# Mutating a minibinder against 2-oxoadipate dioxygenase/decarboxylase

Target, 2-oxoadipate dioxygenase/decarboxylase: MNTVEIFDALWKEYTERTPSAQKIKDLFITKGNNVFNDHVAFRTFDDERVNIEVLATPFIKAGYKECGDYHFEKKKLYAKHYEHATDKDAPRVFISQLLTKEFSNDLQETVKNMIDAIPSENLNPQELVFKGRLWEQPSFDVYEKLQEETEYAAWLYVNGFCSNHFTVDVNKLDTFNSLQEVNEFVKENGFKMNTSGGEIKGTPAEFLEQSSILADTIPVAFKEITKEITSCYYEFSFRHPMQNGELYSGFIAGSADKIFESTDMKLQDK

Starting binder, 76 residues: NALLEEYKERLREVYDRLVEELKGLPPEERRKRFIEQALAAFKALLLEMFAIEPNEALGEMFADYFFELVDEFDDQ

Structure prediction before any mutation:
């Protein structure tokens, strides 16, 4: 599959779980914009059958190259991002994996059983991101237990390896000059922003600002009961030039926090 | 690594400025202000380095340089 075919298929599936995304995209188009994606994000586990490198397979085949890597200490995630080698309008691909060994034995066993249950014909690296949930109908009791430890694993348990979110490239929305203007437009059209930790995450000094709508909810048929569960959100990003004049192309990671903490501790000893 | 050397030079410039600006303060206050301002500059520069190249090993080497400057300040 080429990049257009890949992201058209991913978008179609994503909007079934995130209907607000299509509505907002249509509003941007009606305002006179061409809508480009800054990135598309995926979640997985660190099991070698389904890890970052495995999920990256269809993108590498389509001409993507590995670029940055990231460590999120609090969330216990490792991530990589990929960029198309020649198409500057193609979305970045961000793939994170949960470091399952840093969680309870119960979580580790649940994750192993999920992946062991995938039929071998469905473990094709080229297809994993298109097939959604590949294991049995989820249990609500298991979902709640996963969510107590990490929302990341609970989301995966319900949704599988499909796209977690799409992010609009605000730099390419010609009718807006800032992320704040995009947020105001989206709110004026009846959508609510995620304000947890502030409406805008990041700063111009960090070269990347991001915002999102509140996640949609969808009905999920668990073994025990059908529940309305948080699905996905549409995200917006605005990138800023670095000192050399180039736009920042990476992501903000918590790895600097570890260096900050060790530096603060070492200064106390002096 | 050219990136690390560029950022070491920028932190050195901050060091030199602070040494001059804090001249004449009592030693304990001078050190307190130096640490506060140099640490803030280090953290801002580290974020810039990570925006260009998110490499923890380079970040740790830059932190080592920050502590070399703290030691240099204390040796005055």
């Amino acid at each position: 599959m080429n990049t257009v075919e890949i992201f058209d298929a991913l978008w179609k599936e994503y909007t079934e779980r995130t209907p607000s995304a299509q509505k907002i995209k249509d509003l941007f188009i009606t305002k006179g914009n061409n809508v480009f994606n800054d990135h598309v994000a995926f979640r997985t586990f660190d099991d070698e059958r389904v890890n970052i490198e495995v999920l990256a397979t269809p993108f590498i085949k389509a001409g993507y190259k590995e670029c940055g890597d990231y460590h999120f200490e609090k969330k216990k995630l490792y991530a990589k991002h990929y960029e198309h080698a020649t198409d500057k309008d193609a979305p970045r691909v961000f793939i994170s994996q949960l470091l399952t060994k840093e969680f309870s034995n119960d979580l580790q066993e649940t994750v192993k059983n999920m992946i062991d249950a995938i039929p071998s014909e469905n473990l094709n690296p080229q297809e994993l991101v298109f097939k959604g949930r590949l294991w049995e109908q989820p249990s609500f009791d298991v979902y709640e237990k996963l969510q107590e430890e990490t929302e990341y694993a609970a989301w995966l348990y319900v949704n599988g390896f499909c796209s977690n979110h799409f992010t609009v490239d605000v730099n390419k929305l010609d009718t807006f000059n800032s992320l704040q203007e995009v947020n105001e437009f989206v709110k004026e059209n009846g959508f609510k922003m995620n304000t947890s930790g502030g409406e805008i995450k990041g700063t111009p000094a960090e070269f990347l600002e991001q915002s999102s709508i509140l996640a949609d909810t969808i009905p999920v048929a668990f073994k025990e009961i059908t529940k309305e569960i948080t699905s996905c959100y549409y995200e917006f990003s605005f990138r800023h030039p670095m000192q050399n004049g180039e736009l920042y192309s990476g992501f903000i990671a918590g790895s600097a926090d570890k260096i900050f903490e060790s530096t603060d501790m070492k200064l106390q000893d002096k | 690594n050219a990136l690390l050397e560029e950022y070491k030079e920028r932190l050195r410039e901050v060091y030199d400025r602070l040494v001059e600006e804090l001249k004449g303060l009592p030693p304990e206050e001078r050190r307190k202000r130096f640490i506060e301002q140099a640490l803030a500059a280090f953290k801002a520069l580290l974020l810039e380095m990570f925006a260009i190249e998110p490499n923890e090993a380079l970040g740790e080497m830059f932190a080592d340089y920050f502590f070399e400057l703290v030691d240099e300040f204390d040796d005055q």

The site includes two helical stretches of the target, Ala205–Glu206 and Ser255–Leu267, with nearby loop residues such as Phe207, Gln243, Tyr248 and Lys270. Residues numbered above 200 always belong to the target, and mutations are always in the binder. All structures are predicted, and the binding outcomes are computed from their interfaces, not measured.

Each mutant is compared with the parent sequence, the best design so far. The starting binder has no reliably predicted placement on the target.

## 1. L47D/F50M/D71E

Leu47 and Phe50 lie in helix 2 and Asp71 in helix 3, none with assignable contacts. The mutant underperforms in silico. It also lacks a dependable pose, so contacts cannot explain the result.

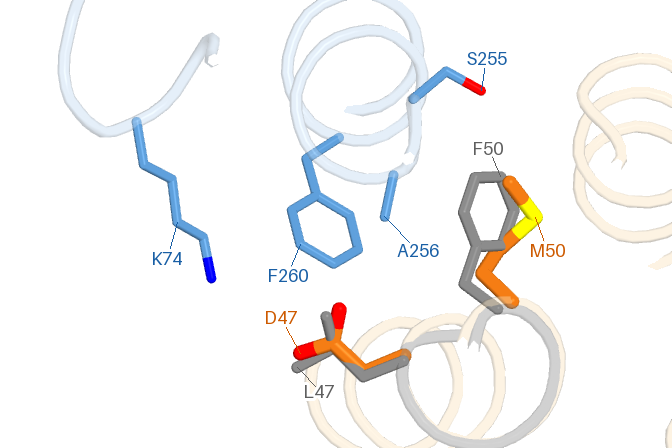
F50M and L47D near target Lys74, Ser255, Ala256 and Phe260, with old side chains gray, new ones orange and target residues blue. Throughout, dashed lines are the polar contacts of just the one model drawn; the text follows the consensus of the predictions, so the two can differ.

## 2. L46A/G59A

Alanine replaces Leu46 in helix 2 and Gly59 in helix 3, whose partners are unknown. The result is a predicted loss. Placement remains uncertain, leaving the cause open.

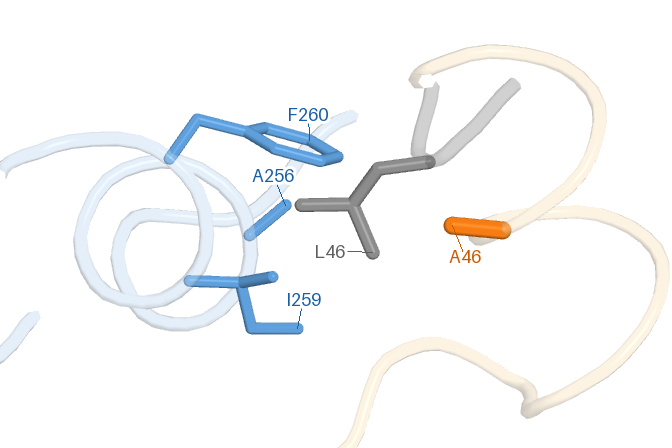
L46A near target Ala256, Ile259 and Phe260.

## 3. K43M/A51Y/F67Q

These mutations remove the charge of Lys43 and enlarge Ala51 in helix 2, and make Phe67 polar in helix 3. The calculation disfavors the combination. Neither sequence docks convincingly, so no single mutation can be blamed.

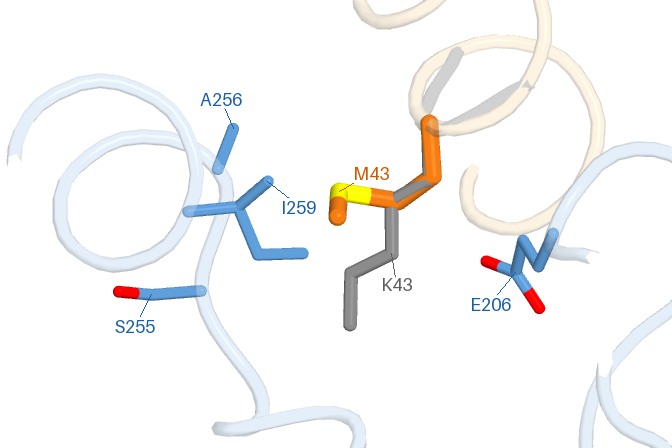
K43M near target Glu206, Ser255, Ala256 and Ile259.

## 4. L39K/L47E

Leu39 and Leu47, both in helix 2 and without established partners, become charged. The pair is predicted to be neutral and is not kept. The binder still has no settled orientation.

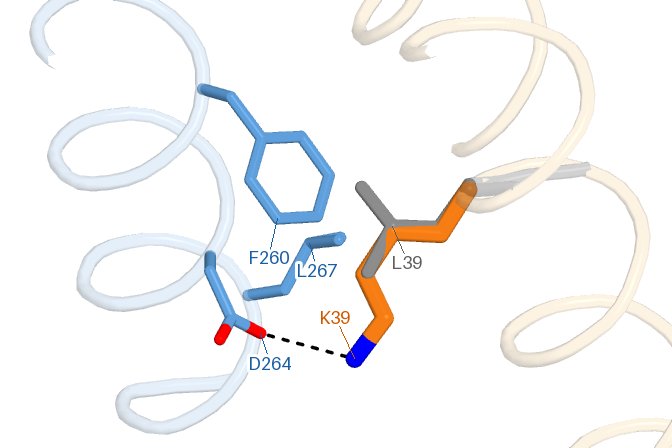
L39K near target Phe260, Asp264 and Leu267.

## 5. K43L/E48L

Leucine replaces Lys43 and Glu48, two charged helix 2 residues with undefined contacts. This mutant ranks worse. The added hydrophobic surface brings no credible binding mode.

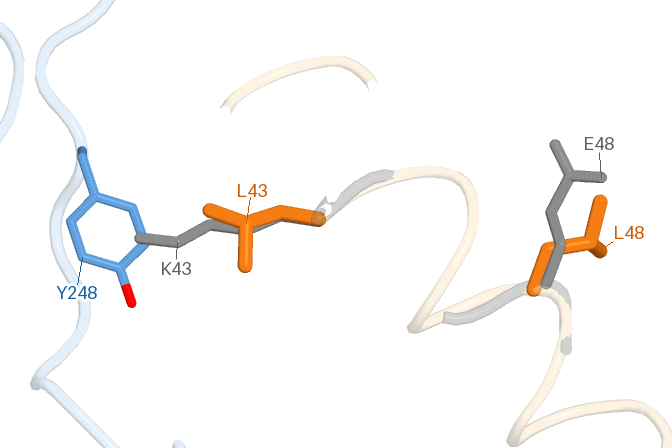
E48L and K43L with target Tyr248.

## 6. P54A/E56D/F67Y

Loop residue Pro54 becomes alanine, while in helix 3 Glu56 shortens and Phe67 gains a hydroxyl. The set is predicted to be deleterious. With no trustworthy pose before or after, the starting binder remains the parent sequence.

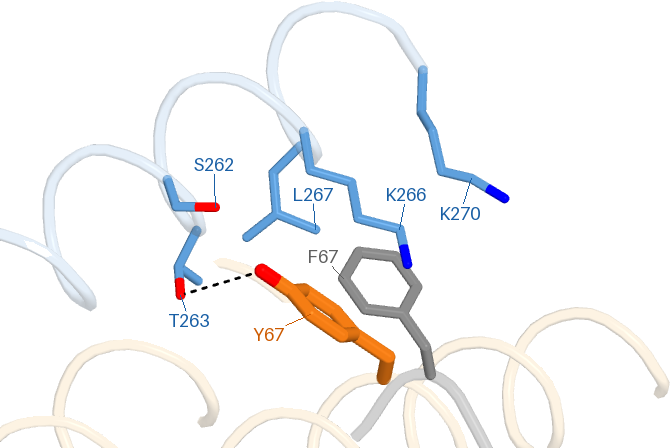
F67Y near target Thr263, Lys266, Leu267 and Lys270.

## 7. E9K/L39H/L47M

Glu9 in helix 1 reverses its charge, and Leu39 and Leu47 in helix 2 become histidine and methionine; none has known contacts. The mutant outperforms in silico and becomes the parent sequence.

A well-defined pose now appears. Met47 packs against Glu206, Phe207, Tyr248, Ile252 and Phe260, a largely hydrophobic pocket that plausibly suits its flexible, unbranched chain. His39 hydrogen-bonds to Asp264 and lies against Leu267, while Lys9 has no persistent target contact. Positions 39 and 47 are the likelier contributors, though neither is isolated.

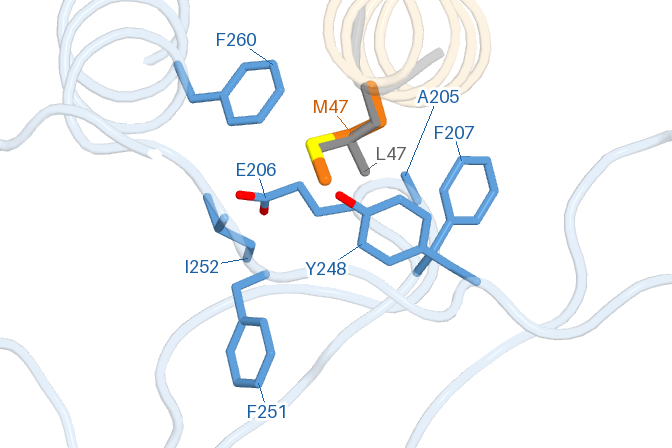
L47M among target Glu206, Phe207, Tyr248, Ile252 and Phe260.

## 8. K43R/A44S

In helix 2, Lys43 forms salt bridges with Glu206 and Asp264 and rests on Phe260. Ala44 touches Phe207 and shares a backbone hydrogen bond with Ala205. The pair yields a predicted gain and is carried forward.

Arg43 preserves the lysine's contacts and also reaches Ala205. Ser44 adds a side-chain hydrogen bond to the Ala205 backbone. Both may tighten the fit at this end of the site.

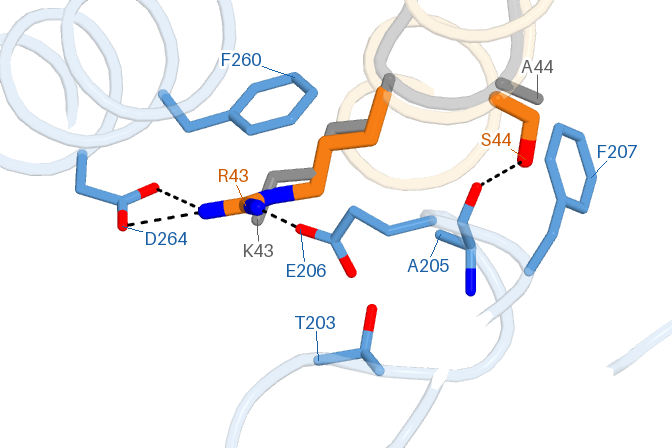
K43R and A44S near target Ala205, Glu206, Phe207, Phe260 and Asp264.

## 9. L46Y/F67L

Leu46 in helix 2 contacts Ile259 and Phe260, and Phe67 in helix 3 lies along Thr263, Lys266, Leu267 and Lys270. The mutant ranks about the same and is set aside.

Tyr46 extends to Ala256, and Leu67 keeps the phenylalanine's partners. Binder Ala51, Phe66 and Val70 gain contacts, but Phe50 leaves Ser255 and Ala256, and Arg43 leaves Ala205. These shifts may cancel.

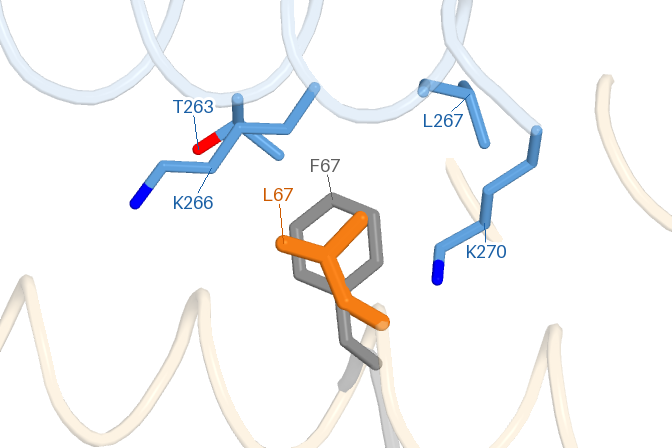
F67L against target Thr263, Lys266, Leu267 and Lys270.

## 10. F42Y/E48D/E56S

In helix 2, Phe42 sits on Phe260 and Thr263, while Glu48 touches Phe207 and hydrogen-bonds to the Gln243 backbone. Glu56 in helix 3 meets Ser255 and pairs with Lys258, close to the like charge of target Glu73. The mutant shows a large predicted loss.

The pose is no longer reliable. A buried hydroxyl at 42, shorter reach at 48 or the missing salt bridge at 56 could each be responsible.

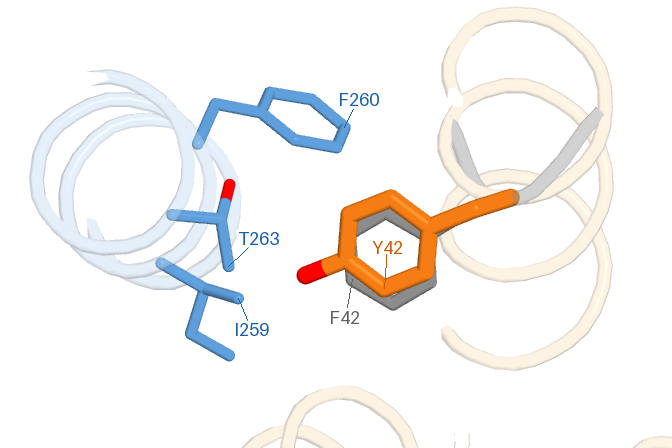
F42Y near target Ile259, Phe260 and Thr263.

## 11. I35R/F67L

Ile35 in helix 2 touches Leu267, as does Phe67 in its patch from Thr263 to Lys270. The calculation neither favors nor disfavors the mutant, so the parent sequence stands.

Arg35 keeps the Leu267 contact and hydrogen-bonds to that residue's backbone, while Leu67 retains its neighbors. Binder Phe66 and Val70 gain packing and Arg43 loses Ala205, with no evident net benefit.

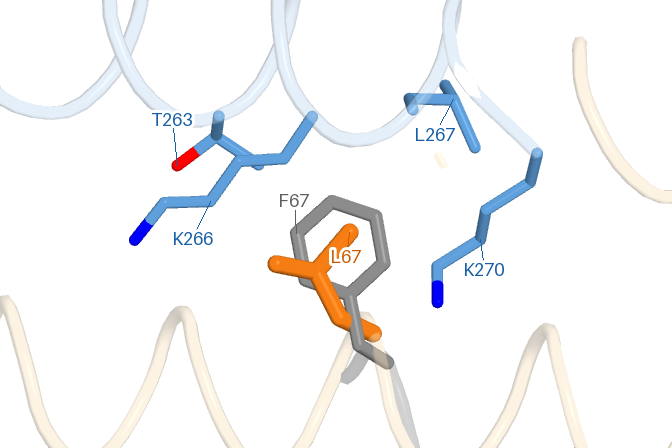
F67L beside target Thr263, Lys266, Leu267 and Lys270.

## 12. S44T/L45Y

Ser44 hydrogen-bonds to Ala205 and touches Phe207, whereas its helix 2 neighbor Leu45 only grazes Gln243. The mutant ranks far worse and loses its defined placement. Threonine's extra methyl may crowd the close backbone approach at Ala205, although the bulky Tyr45 could also interfere.

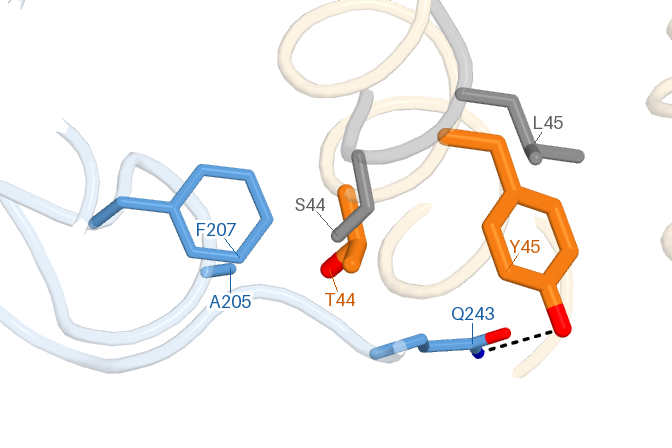
S44T and L45Y near target Ala205, Phe207 and Gln243.

## 13. F50M/F67L

Phe50 covers Ser255, Ala256 and Ile259, and Phe67 spans Thr263, Lys266, Leu267 and Lys270. Replacing both rings is predicted to be strongly deleterious.

Met50 loses Ser255, Leu67 keeps its partners, and binder Arg43 and Glu48 lose packing on Ala205 and Phe207, respectively. Because F67L also occurs in two neutral mutants, suspicion falls on F50M, though the modest contact changes hardly explain so large a drop.

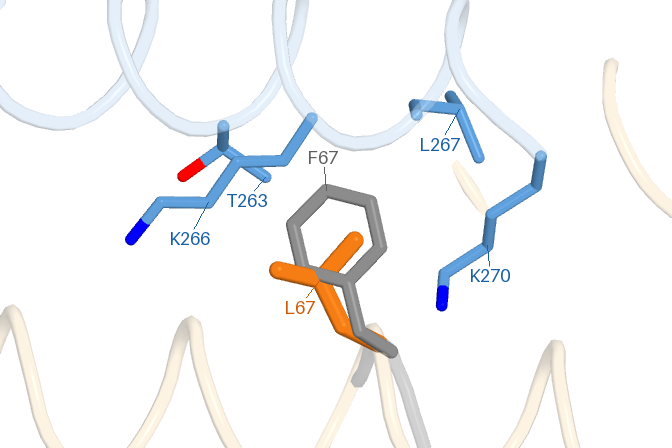
F67L with target Thr263, Lys266, Leu267 and Lys270.

## 14. I35R/L46Y

Ile35 rests on Leu267, and Leu46 on Ile259 and Phe260. The mutant is favored by the calculation and becomes the parent sequence.

Arg35 stays on Leu267, and the larger Tyr46 also covers Ala256. His39 moves its side-chain hydrogen bond from Asp264 to Thr263, while Arg43 gives up the Asp264 salt bridge and Phe50 leaves Ser255. Each mutation was neutral alongside F67L, so either they work together or Leu67 masked a benefit.

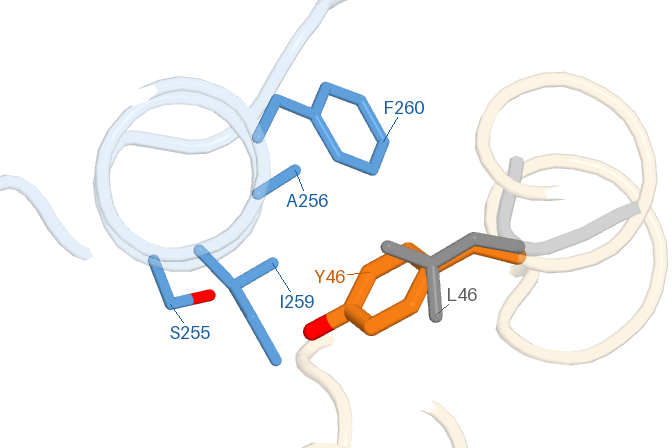
L46Y near target Ser255, Ala256, Ile259 and Phe260.

## 15. A38F

Ala38 in helix 2 makes no lasting contact with the target. Its replacement is predicted to be beneficial and is retained. Phe38 makes none either, so interface contacts do not explain the gain. Better packing within the binder is one possibility.

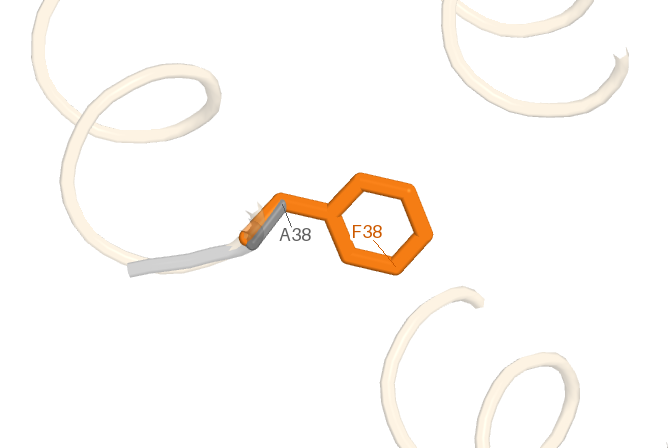
A38F, with no target residue close enough to be drawn.

## 16. R35I/H39L

Both positions revert to their starting residues. Arg35 touches Leu267, and His39 packs against Thr263, Asp264 and Leu267, hydrogen-bonding to Thr263 and the Asp264 backbone. The mutant underperforms in silico by a wide margin.

Ile35 and Leu39 contact only Leu267. Arg43 regains Asp264 but leaves Ala205, Met47 loses Ile252, and binder Arg31 loses its hydrogen bond to the Lys270 backbone. Since Ile35 is compatible with earlier well-placed designs, leucine's inability to replace the histidine's hydrogen bonds is the likelier cause.

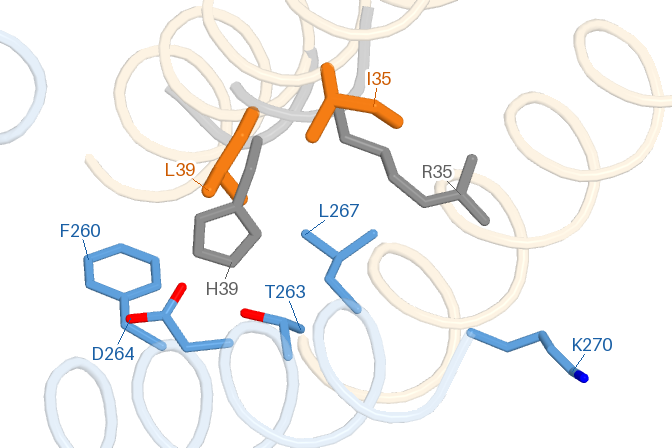
H39L and R35I near target Thr263, Asp264, Leu267 and Lys270.

## What the predictions favor

The best design, from mutant 15, carries E9K/I35R/A38F/L39H/K43R/A44S/L46Y/L47M. It ranks far better than the starting binder and has a confidently predicted interface.

Final sequence: NALLEEYKKRLREVYDRLVEELKGLPPEERRKRFREQFHAAFRSLYMEMFAIEPNEALGEMFADYFFELVDEFDDQ

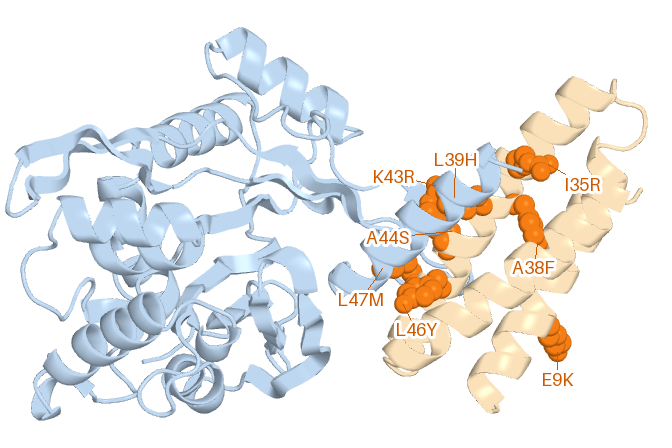
The final complex, with the target pale blue, the binder pale orange and side chains that differ from the start as orange spheres.

Helix 2 carries most of the interface. The predictions favor flexible, nonpolar Met47 in the pocket by Phe207, Tyr248, Ile252 and Phe260, and aromatic Phe42, Tyr46 and Phe50 along the surface from Ala253 to Thr263. Around these, they favor hydrogen-bonding His39 at Thr263 and Asp264, positive Arg43 opposite Glu206, small Ser44 at the Ala205 backbone and long Glu48 reaching Gln243. Arg35 and helix 3 residues Phe66, Phe67 and Val70 cover Leu267, Asp71 pairs with Lys270, and Phe38 helps without steady target contact.

The changes to avoid are leucine at 39, added bulk at 44 and 45, methionine at 50 and the combination F42Y/E48D/E56S. Each warning rests on mutants with several mutations, so the blame on any single residue remains an inference.